Interface changes in a minibinder against dihydroneopterin aldolase

The target is dihydroneopterin aldolase from Gemmatimonadota.

Target sequence: MSSDGSPRRTDPARRGRAHPPAAQSTPVAGEREITLRGMRFHALVGILEHERTVPQPLEVDLTVRSAAEDGILDYRRLYEQVERVVSAGPIDYLENIAERITRAAMEDSRIRLARVAVRKPHVALPGPLAYAEVVVRREREEGSR

Starting binder: GRIHMPPREAQALARELARRVEAGELSNEEILEAFRLVLRLFPPPSDDAQDFLNTILAVGYRAGDKRLVKRSERVMIDAAKE

Predicted starting complex, target first:
Amino acid sequence: MSSDGSPRRTDPARRGRAHPPAAQSTPVAGEREITLRGMRFHALVGILEHERTVPQPLEVDLTVRSAAEDGILDYRRLYEQVERVVSAGPIDYLENIAERITRAAMEDSRIRLARVAVRKPHVALPGPLAYAEVVVRREREEGSR
Amino acid sequence: GRIHMPPREAQALARELARRVEAGELSNEEILEAFRLVLRLFPPPSDDAQDFLNTILAVGYRAGDKRLVKRSERVMIDAAKE
Repeated sequence: MSSDGSPRRTDPARRGRAHPPAAQSTPVAGEREITLRGMRFHALVGILEHERTVPQPLEVDLTVRSAAEDGILDYRRLYEQVERVVSAGPIDYLENIAERITRAAMEDSRIRLARVAVRKPHVALPGPLAYAEVVVRREREEGSR
Repeated sequence: GRIHMPPREAQALARELARRVEAGELSNEEILEAFRLVLRLFPPPSDDAQDFLNTILAVGYRAGDKRLVKRSERVMIDAAKE
């Protein structure tokens, strides 16, 4: 057992010759998880008459996971994907927004999992609530990109 | 036109008007006039404008007042076009 930082990491020669040696000179690769939390928008969402033409406050969280060796994910591209979906015009349900965002994020084959939460604070009910929230999770099947 | 008022004062006024709507202190016509004032203070889209509308809708739903609900939505729609 070693009580210090082990110098023995995966050796490229033992894995054969298919992989470049540069991956073995970096810290142990793991999954990267990136969250854009609390993104605020005004979007046409809901089935009430005014909601079809008056943009409604929305809050979105997007979490994505990728392998660290697949390169750096661009926060700006992720934000732009969310913005594109929420700006696309009238959408009846929060579920549809959440599903479209996960699909847009998963177009990048490096992303193995996308989780979206969409919160709508203004839901017309007889009584008060802080918001309605929908969460959608999409995960890439093993062996696909 | 827009009403020029410090934001804290505008929010306090909107909250007091909302309280009166919730308390049943305003007739339907008074509710709609209060809403038009709020929309001048907070032109749509605005969280404060939407909060006020949802207060009216909640009261309308509890009372079964479909006309108030429809009229209030129309006022919001019209304000958003300006």

All structures are computed, and whether a change strengthens, weakens or maintains binding is likewise a prediction, not a measurement.

1. Asparagine in place of binder Asp51, with phenylalanine in place of Leu53, is predicted to impair binding severely. In the parent sequence these helix 3 residues hold two target histidines: Asp51 hydrogen-bonds to His122 and Leu53 rests against His50. The variant has no reliable pose, so either the lost charge or the added bulk could be responsible.

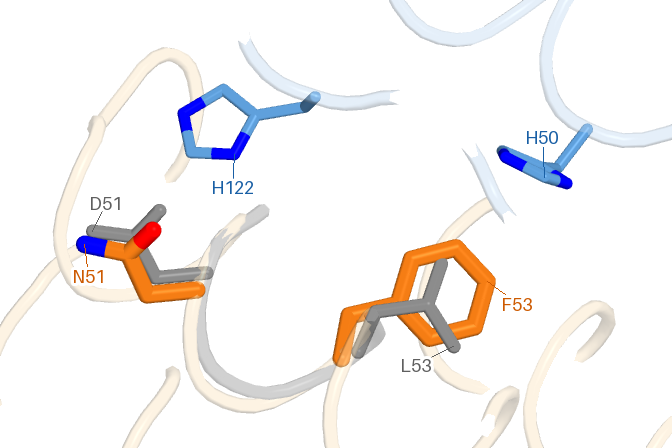
Binder Asn51 and Phe53 with target His50 and His122, showing old side chains in gray, new ones in orange and target residues in blue. In every panel, a dashed line is a polar contact in that particular model; only those that persist from model to model count as bonds in the text.

2. With glycine in place of Asp51, valine in place of Leu53 and leucine in place of Glu73, the binder is far inferior by the score. No dependable complex emerges. Glycine cannot reproduce the bond to target His122, nor leucine the bonds from Glu73, in helix 4, to target His50 and the backbone of Glu49 and His50.

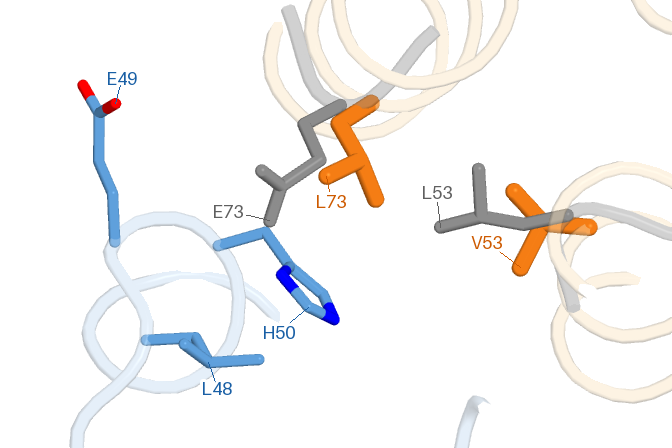
Binder Leu73 and Val53 with target Leu48, Glu49 and His50.

3. Serine in place of Pro45 and arginine in place of Ala58 are together predicted to improve binding. Pro45, in a loop, only packed against target Pro55; serine keeps that contact and hydrogen-bonds to the Pro55 backbone. Unlike proline it has a backbone NH, and its main chain now bonds to target His42. Arginine extends alanine's contact with target Pro126 along the loop to Gly127 and Pro128. Binder Asp47 switches its hydrogen bond from target His42 to His122, and binder Gln50 loses one to target His50. Either change may supply the gain, and both enter the parent sequence.

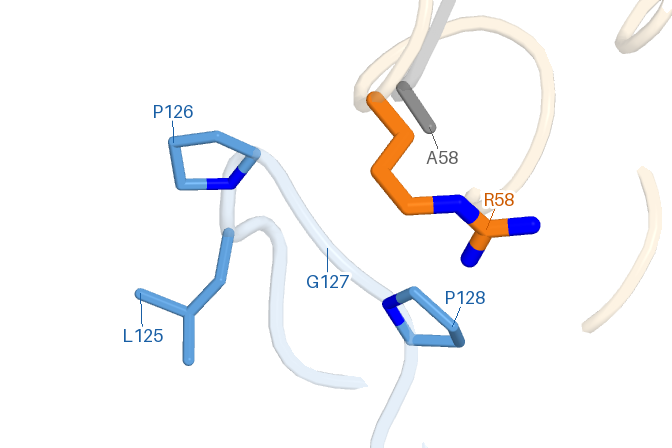
Binder Arg58 with target Leu125, Pro126, Gly127 and Pro128.

4. Phenylalanine in place of Asp47, glutamine in place of Leu53 and leucine in place of Arg58 are predicted to be very harmful. The placement becomes uncertain. Asp47, in helix 3, pairs with target Arg40, bonds to His122 and touches Pro57, and phenylalanine can make neither polar interaction.

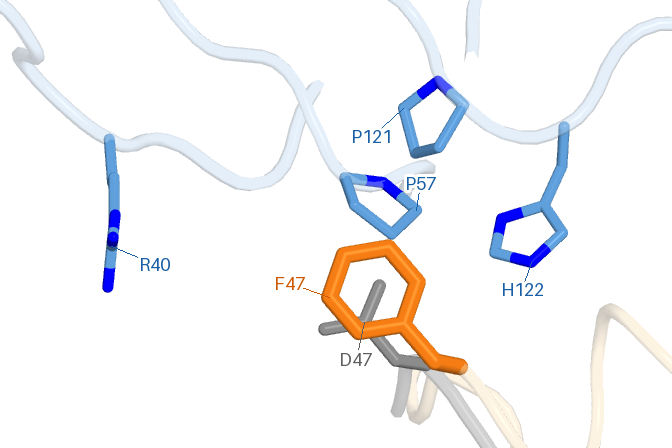
Binder Phe47 with target Arg40, Pro57, Pro121 and His122.

5. Aspartate in place of Glu73, with lysine in place of Arg74, is predicted to impair binding greatly. Both charges are preserved, but lysine does not maintain arginine's salt bridge to target Glu49. The shorter aspartate still bonds to target His50, yet loses the Glu49 backbone and remains near that residue's negative charge. Reach and shape seem to matter as well as charge.

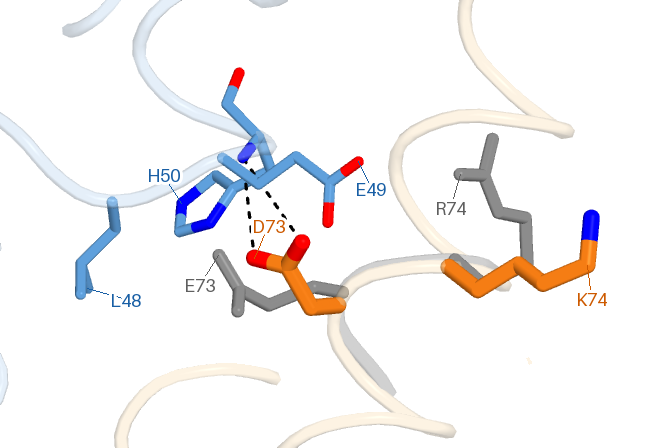
Binder Asp73 and Lys74 with target Leu48, Glu49 and His50.

6. Lysine in place of both Arg58 and Tyr61 makes the binder much inferior by the score. Lys58 retains target Pro126 but gives up Gly127 and Pro128, while Lys61 only grazes target Ala124, where tyrosine packed. This uncharged loop plausibly prefers the broad faces of a guanidinium group and an aromatic ring.

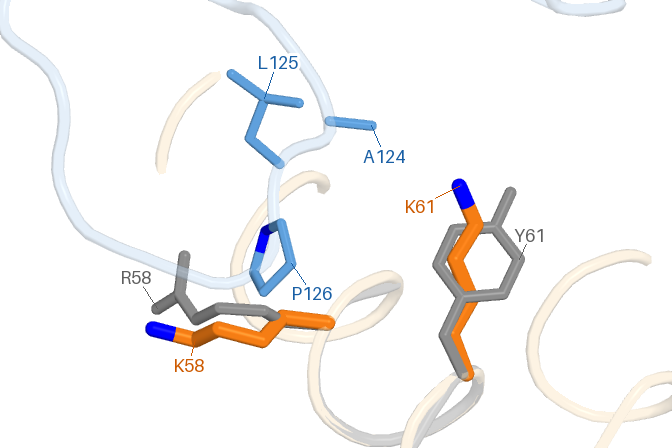
Binder Lys58 and Lys61 with target Ala124, Leu125 and Pro126, the old binder superimposed on the new pose.

7. Aspartate in place of Tyr61 and leucine in place of Glu73 are predicted to do great harm. The model cannot place this variant with confidence. It puts a charge where a ring met target Ala124, and a hydrocarbon where hydrogen bonds met target Glu49 and His50; both look like mismatches.

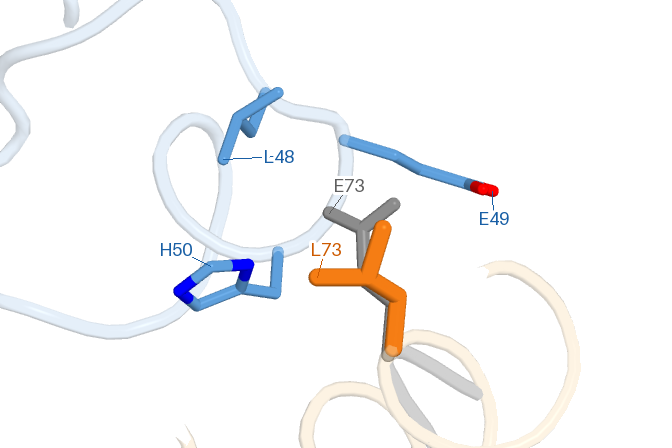
Binder Leu73 with target Leu48, Glu49 and His50, the variant superimposed on the earlier pose.

8. Glutamine in place of Asp47, asparagine in place of Gln50 and isoleucine in place of Lys70 are predicted to impair binding sharply. No trustworthy pose results. Neutral Gln47 cannot form the salt bridge to target Arg40, and asparagine may be too short for Gln50's bond to target Gln56. Lys70 had only brushed target Glu49.

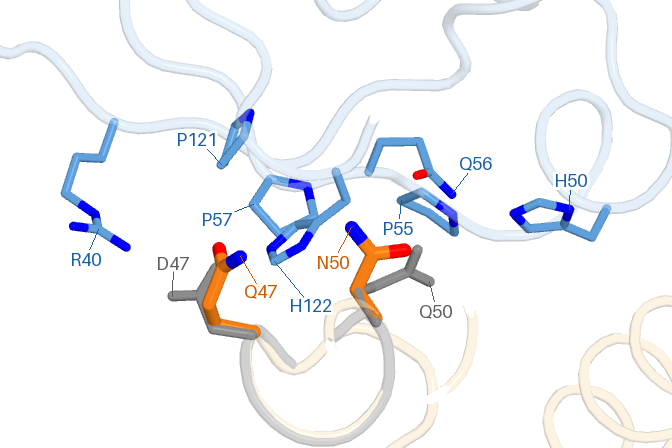
Binder Asn50 and Gln47 with target Arg40, His50, Gln56, Pro57 and His122, the variant superimposed on the earlier pose.

9. A variant with isoleucine in place of Gln50, lysine in place of Arg74 and valine in place of Ile77 is far inferior by the score. Its binding mode is unresolved. The changes remove the amide that bonded to target Gln56, alter the partner of target Glu49 and shorten a side chain that covered Glu49 and His50.

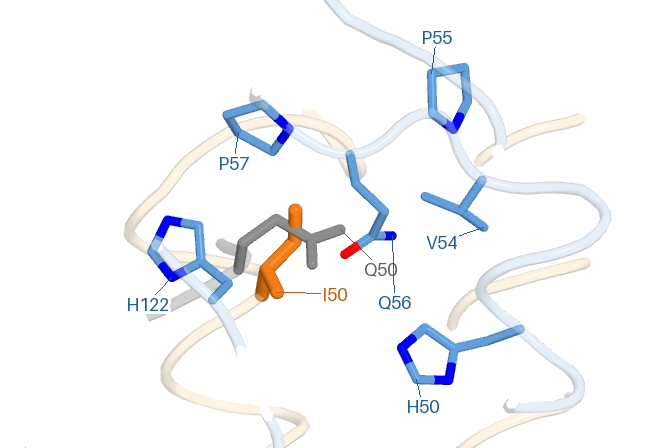
Binder Ile50 with target His50, Pro55, Gln56, Pro57 and His122.

10. Aspartate in place of Ser45, glutamate in place of Leu57 and leucine in place of Ile77 are predicted to be strongly harmful. There is no reliable pose to inspect. Glu57 brings a charge to a nonpolar contact with target Ala124, and Asp45 lacks the hydroxyl that could donate to the target Pro55 backbone. The subtler change at 77 cannot be judged separately.

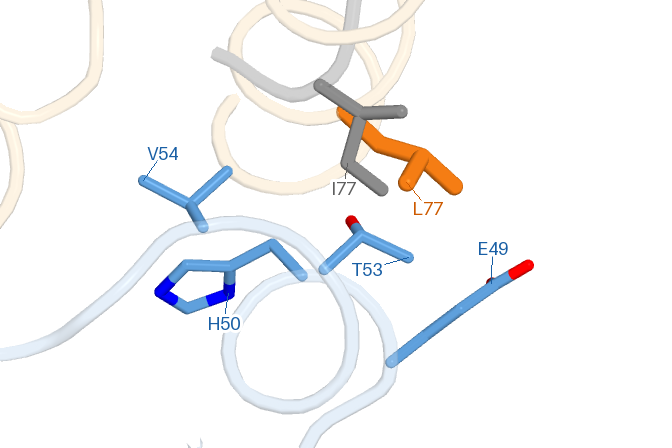
Binder Leu77 with target Glu49, His50, Thr53 and Val54.

11. Alanine in place of Asp47, arginine in place of Asp51 and leucine in place of Arg58 are predicted to impair binding heavily. The complex is poorly defined. Both acids that bonded to target His122 are gone, and the new positive charge may be unwelcome near target Arg40.

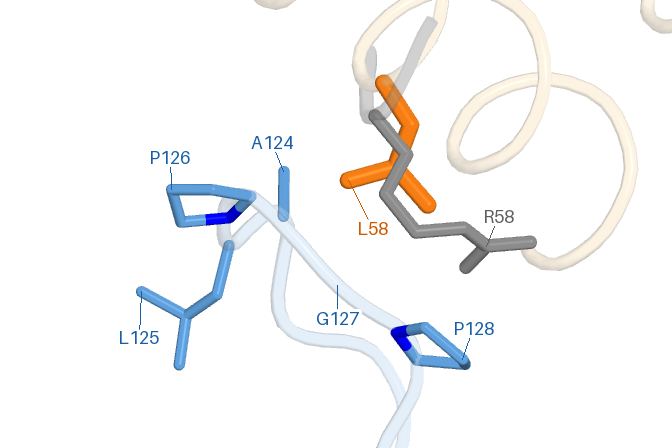
Binder Leu58 with the target loop from Ala124 to Pro128.

12. With leucine in place of Asp47 and asparagine in place of Arg74, the binder is greatly inferior by the score. It finds no convincing position, perhaps because it gives up the salt bridges to target Arg40 and Glu49 at once.

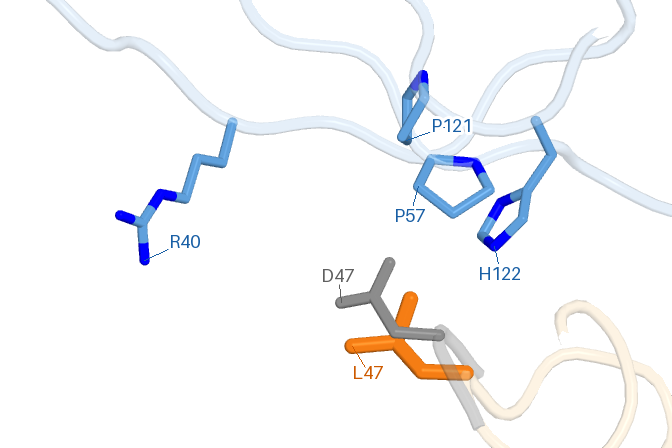
Binder Leu47 with target Arg40, Pro57, Pro121 and His122.

13. Glutamine in place of Leu57, aspartate in place of Glu73 and alanine in place of Arg74 are predicted to be highly harmful. The pose is again uncertain. Nothing at 74 can now pair with target Glu49 to offset the acid at 73, and the side chain facing target Ala124 turns polar.

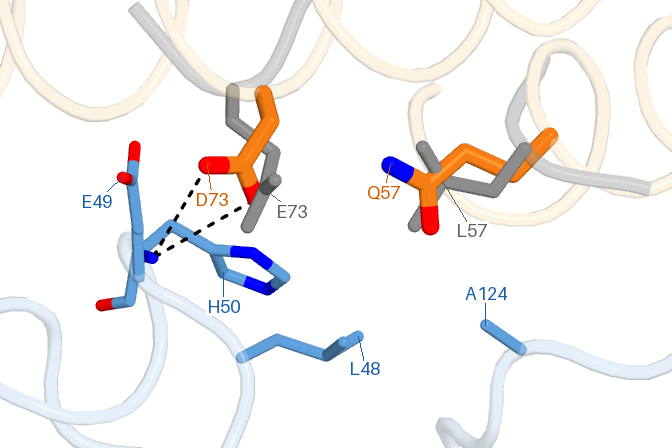
Binder Asp73 and Gln57 with target Leu48, Glu49, His50 and Ala124.

14. Serine in place of both Gln50 and Arg58 is predicted to impair binding substantially. Ser50 still touches target His122 but loses Gln56 and Pro57. Ser58 trades packing along target Pro126 to Pro128 for backbone hydrogen bonds at Leu125 and Pro126. Binder Ser45 and Asp47 also lose their bonds to target Pro55 and His122, respectively. The new bonds apparently do not make up for these losses.

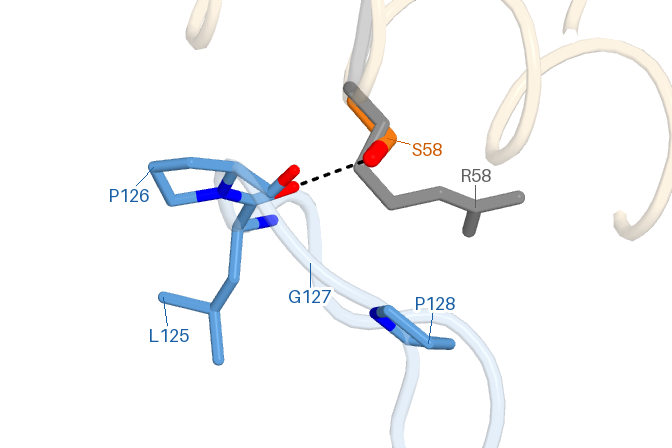
Binder Ser58 with target Leu125, Pro126, Gly127 and Pro128.

15. Phenylalanine in place of Leu37, valine in place of Asn54 and glutamine in place of Glu73 are predicted to be helpful. Gln73 keeps the hydrogen bonds to target Glu49 and His50 while shedding the negative charge beside Glu49, which probably relieves repulsion. Binder Val54, in helix 3, exchanges asparagine's bonds to the target Val123 and Ala124 backbone for packing against His122 and Val123. Position 37, in helix 2, makes no lasting target contact before or after. Credit cannot be divided, and all three changes join the parent sequence.

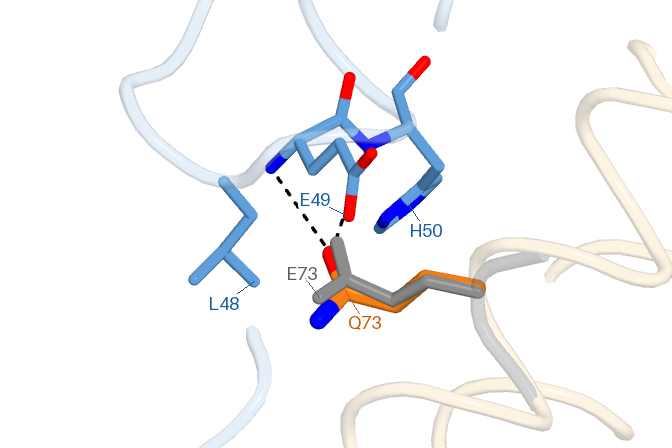
Binder Gln73 with target Leu48, Glu49 and His50.

16. Tyrosine in place of Arg58, with phenylalanine in place of Arg62, is far inferior by the score. Tyrosine covers target Pro126 and Gly127 but misses Pro128. Phenylalanine loses arginine's bond to the Pro126 backbone and makes no stable contact, while binder Val54 slips off target Val123. Aromatic surface alone seems insufficient along this loop.

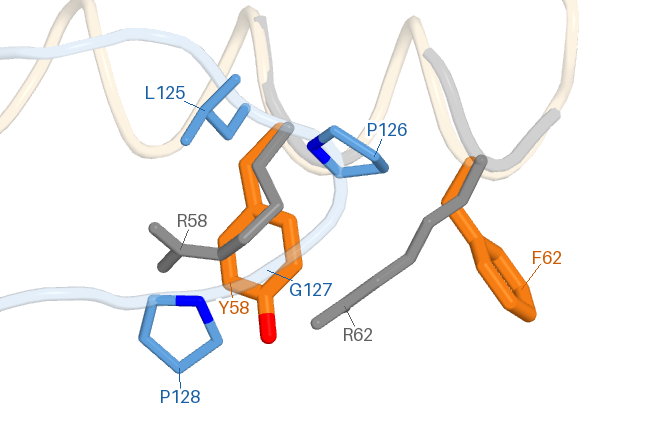
Binder Tyr58 and Phe62 with target Leu125, Pro126, Gly127 and Pro128.

17. Leucine in place of Arg58 and phenylalanine in place of Met76 are predicted to impair binding severely. No credible pose is found. Leucine may lack the reach to span target Pro126 to Pro128, and a rigid ring may fit poorly where flexible methionine met target Val54.

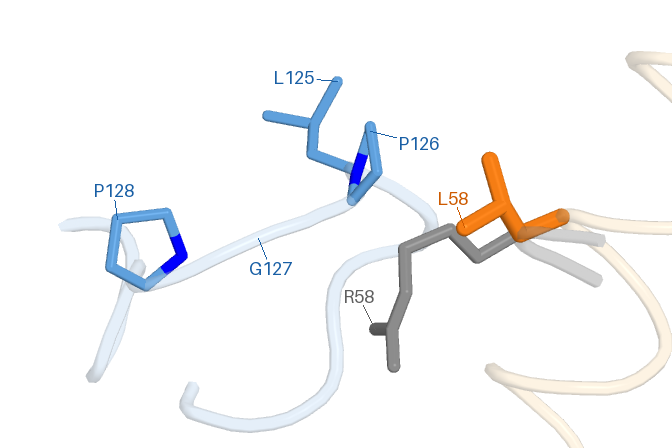
Binder Leu58 with target Leu125, Pro126, Gly127 and Pro128.

18. Glutamate in place of Asp47, with valine in place of Ile77, is predicted to be very harmful. Glutamate keeps the charge and the contact with target Pro57, but loses both Arg40 and His122, suggesting that aspartate's length matters. Valine holds target His50 but no longer reaches Glu49.

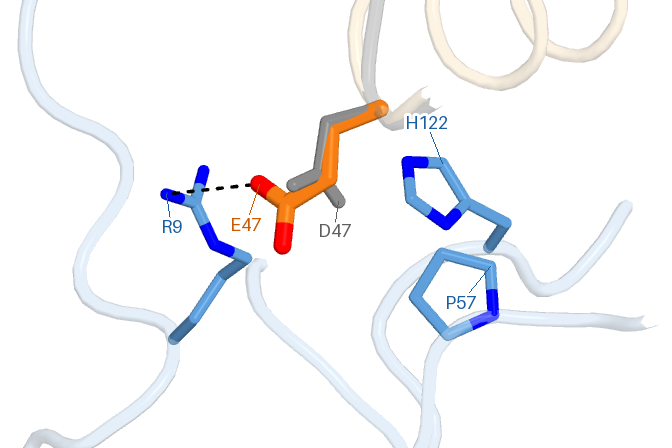
Binder Glu47 with target Arg9, Pro57 and His122, the old binder superimposed on the new pose.

19. Tryptophan in place of Gln50 and serine in place of Arg62 are predicted to be harmless, with no clear benefit. The indole spreads over target His50, Glu51, Val54 through Pro57, and His122, bonding to the Pro55 backbone instead of Gln56. However, Ser62 lets go of target Pro126, binder Ser45 loses its hydrogen bonds, and binder Gln73 loses the target Glu49 backbone. Gains and losses may cancel, and the parent sequence stays.

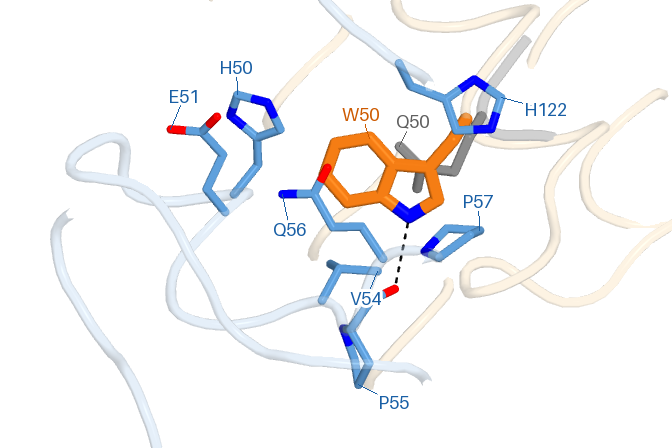
Binder Trp50 with target His50, Glu51, Val54, Pro55, Gln56, Pro57 and His122.

The best design is variant 15, which carries Phe37, Ser45, Val54, Arg58 and Gln73. It is far superior to the starting binder by the score, and its interface is modelled with confidence.

Final binder: GRIHMPPREAQALARELARRVEAGELSNEEILEAFRFVLRLFPPSSDDAQDFLVTILRVGYRAGDKRLVKRSQRVMIDAAKE

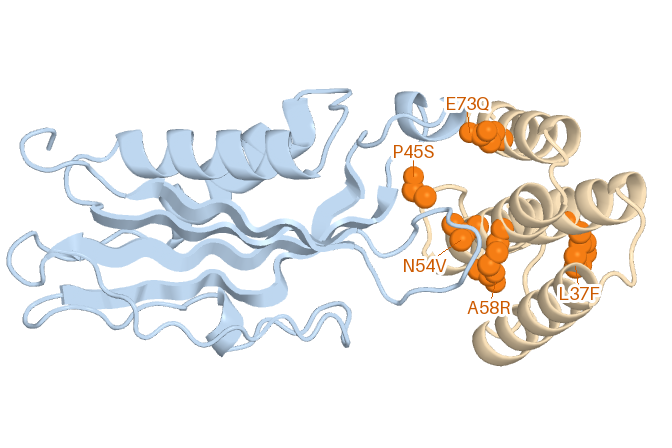
The final complex, with the target in pale blue, the binder in pale orange and side chains that differ from the start as orange spheres.

Every variant combines changes, so preferences at single positions are inferences. Around target Arg40 and His122, the predictions favor short acids at binder 47 and 51, with valine at 54 for packing. They favor serine at binder 45 beside target His42 and Pro55. Binder 50 suits glutamine, while tryptophan is tolerated alongside Ser62.

Along target Ala124 to Pro128, the predictions favor nonpolar surface from binder Leu57 and Tyr61 and the long reach of Arg58; the backbone bond from Arg62 appears more negotiable. At target Glu49, His50 and Val54, they favor a neutral hydrogen-bonding glutamine at binder 73, arginine at 74, and packing from Leu53, Met76 and Ile77.

The predictions argue against removing the salt bridges, putting polar or charged groups against target Ala124, and placing leucine or aspartate at binder 73. Even swaps that preserve charge deserve caution, since aspartate to glutamate at 47 and arginine to lysine at 58 or 74 appear only in variants predicted to bind much more weakly.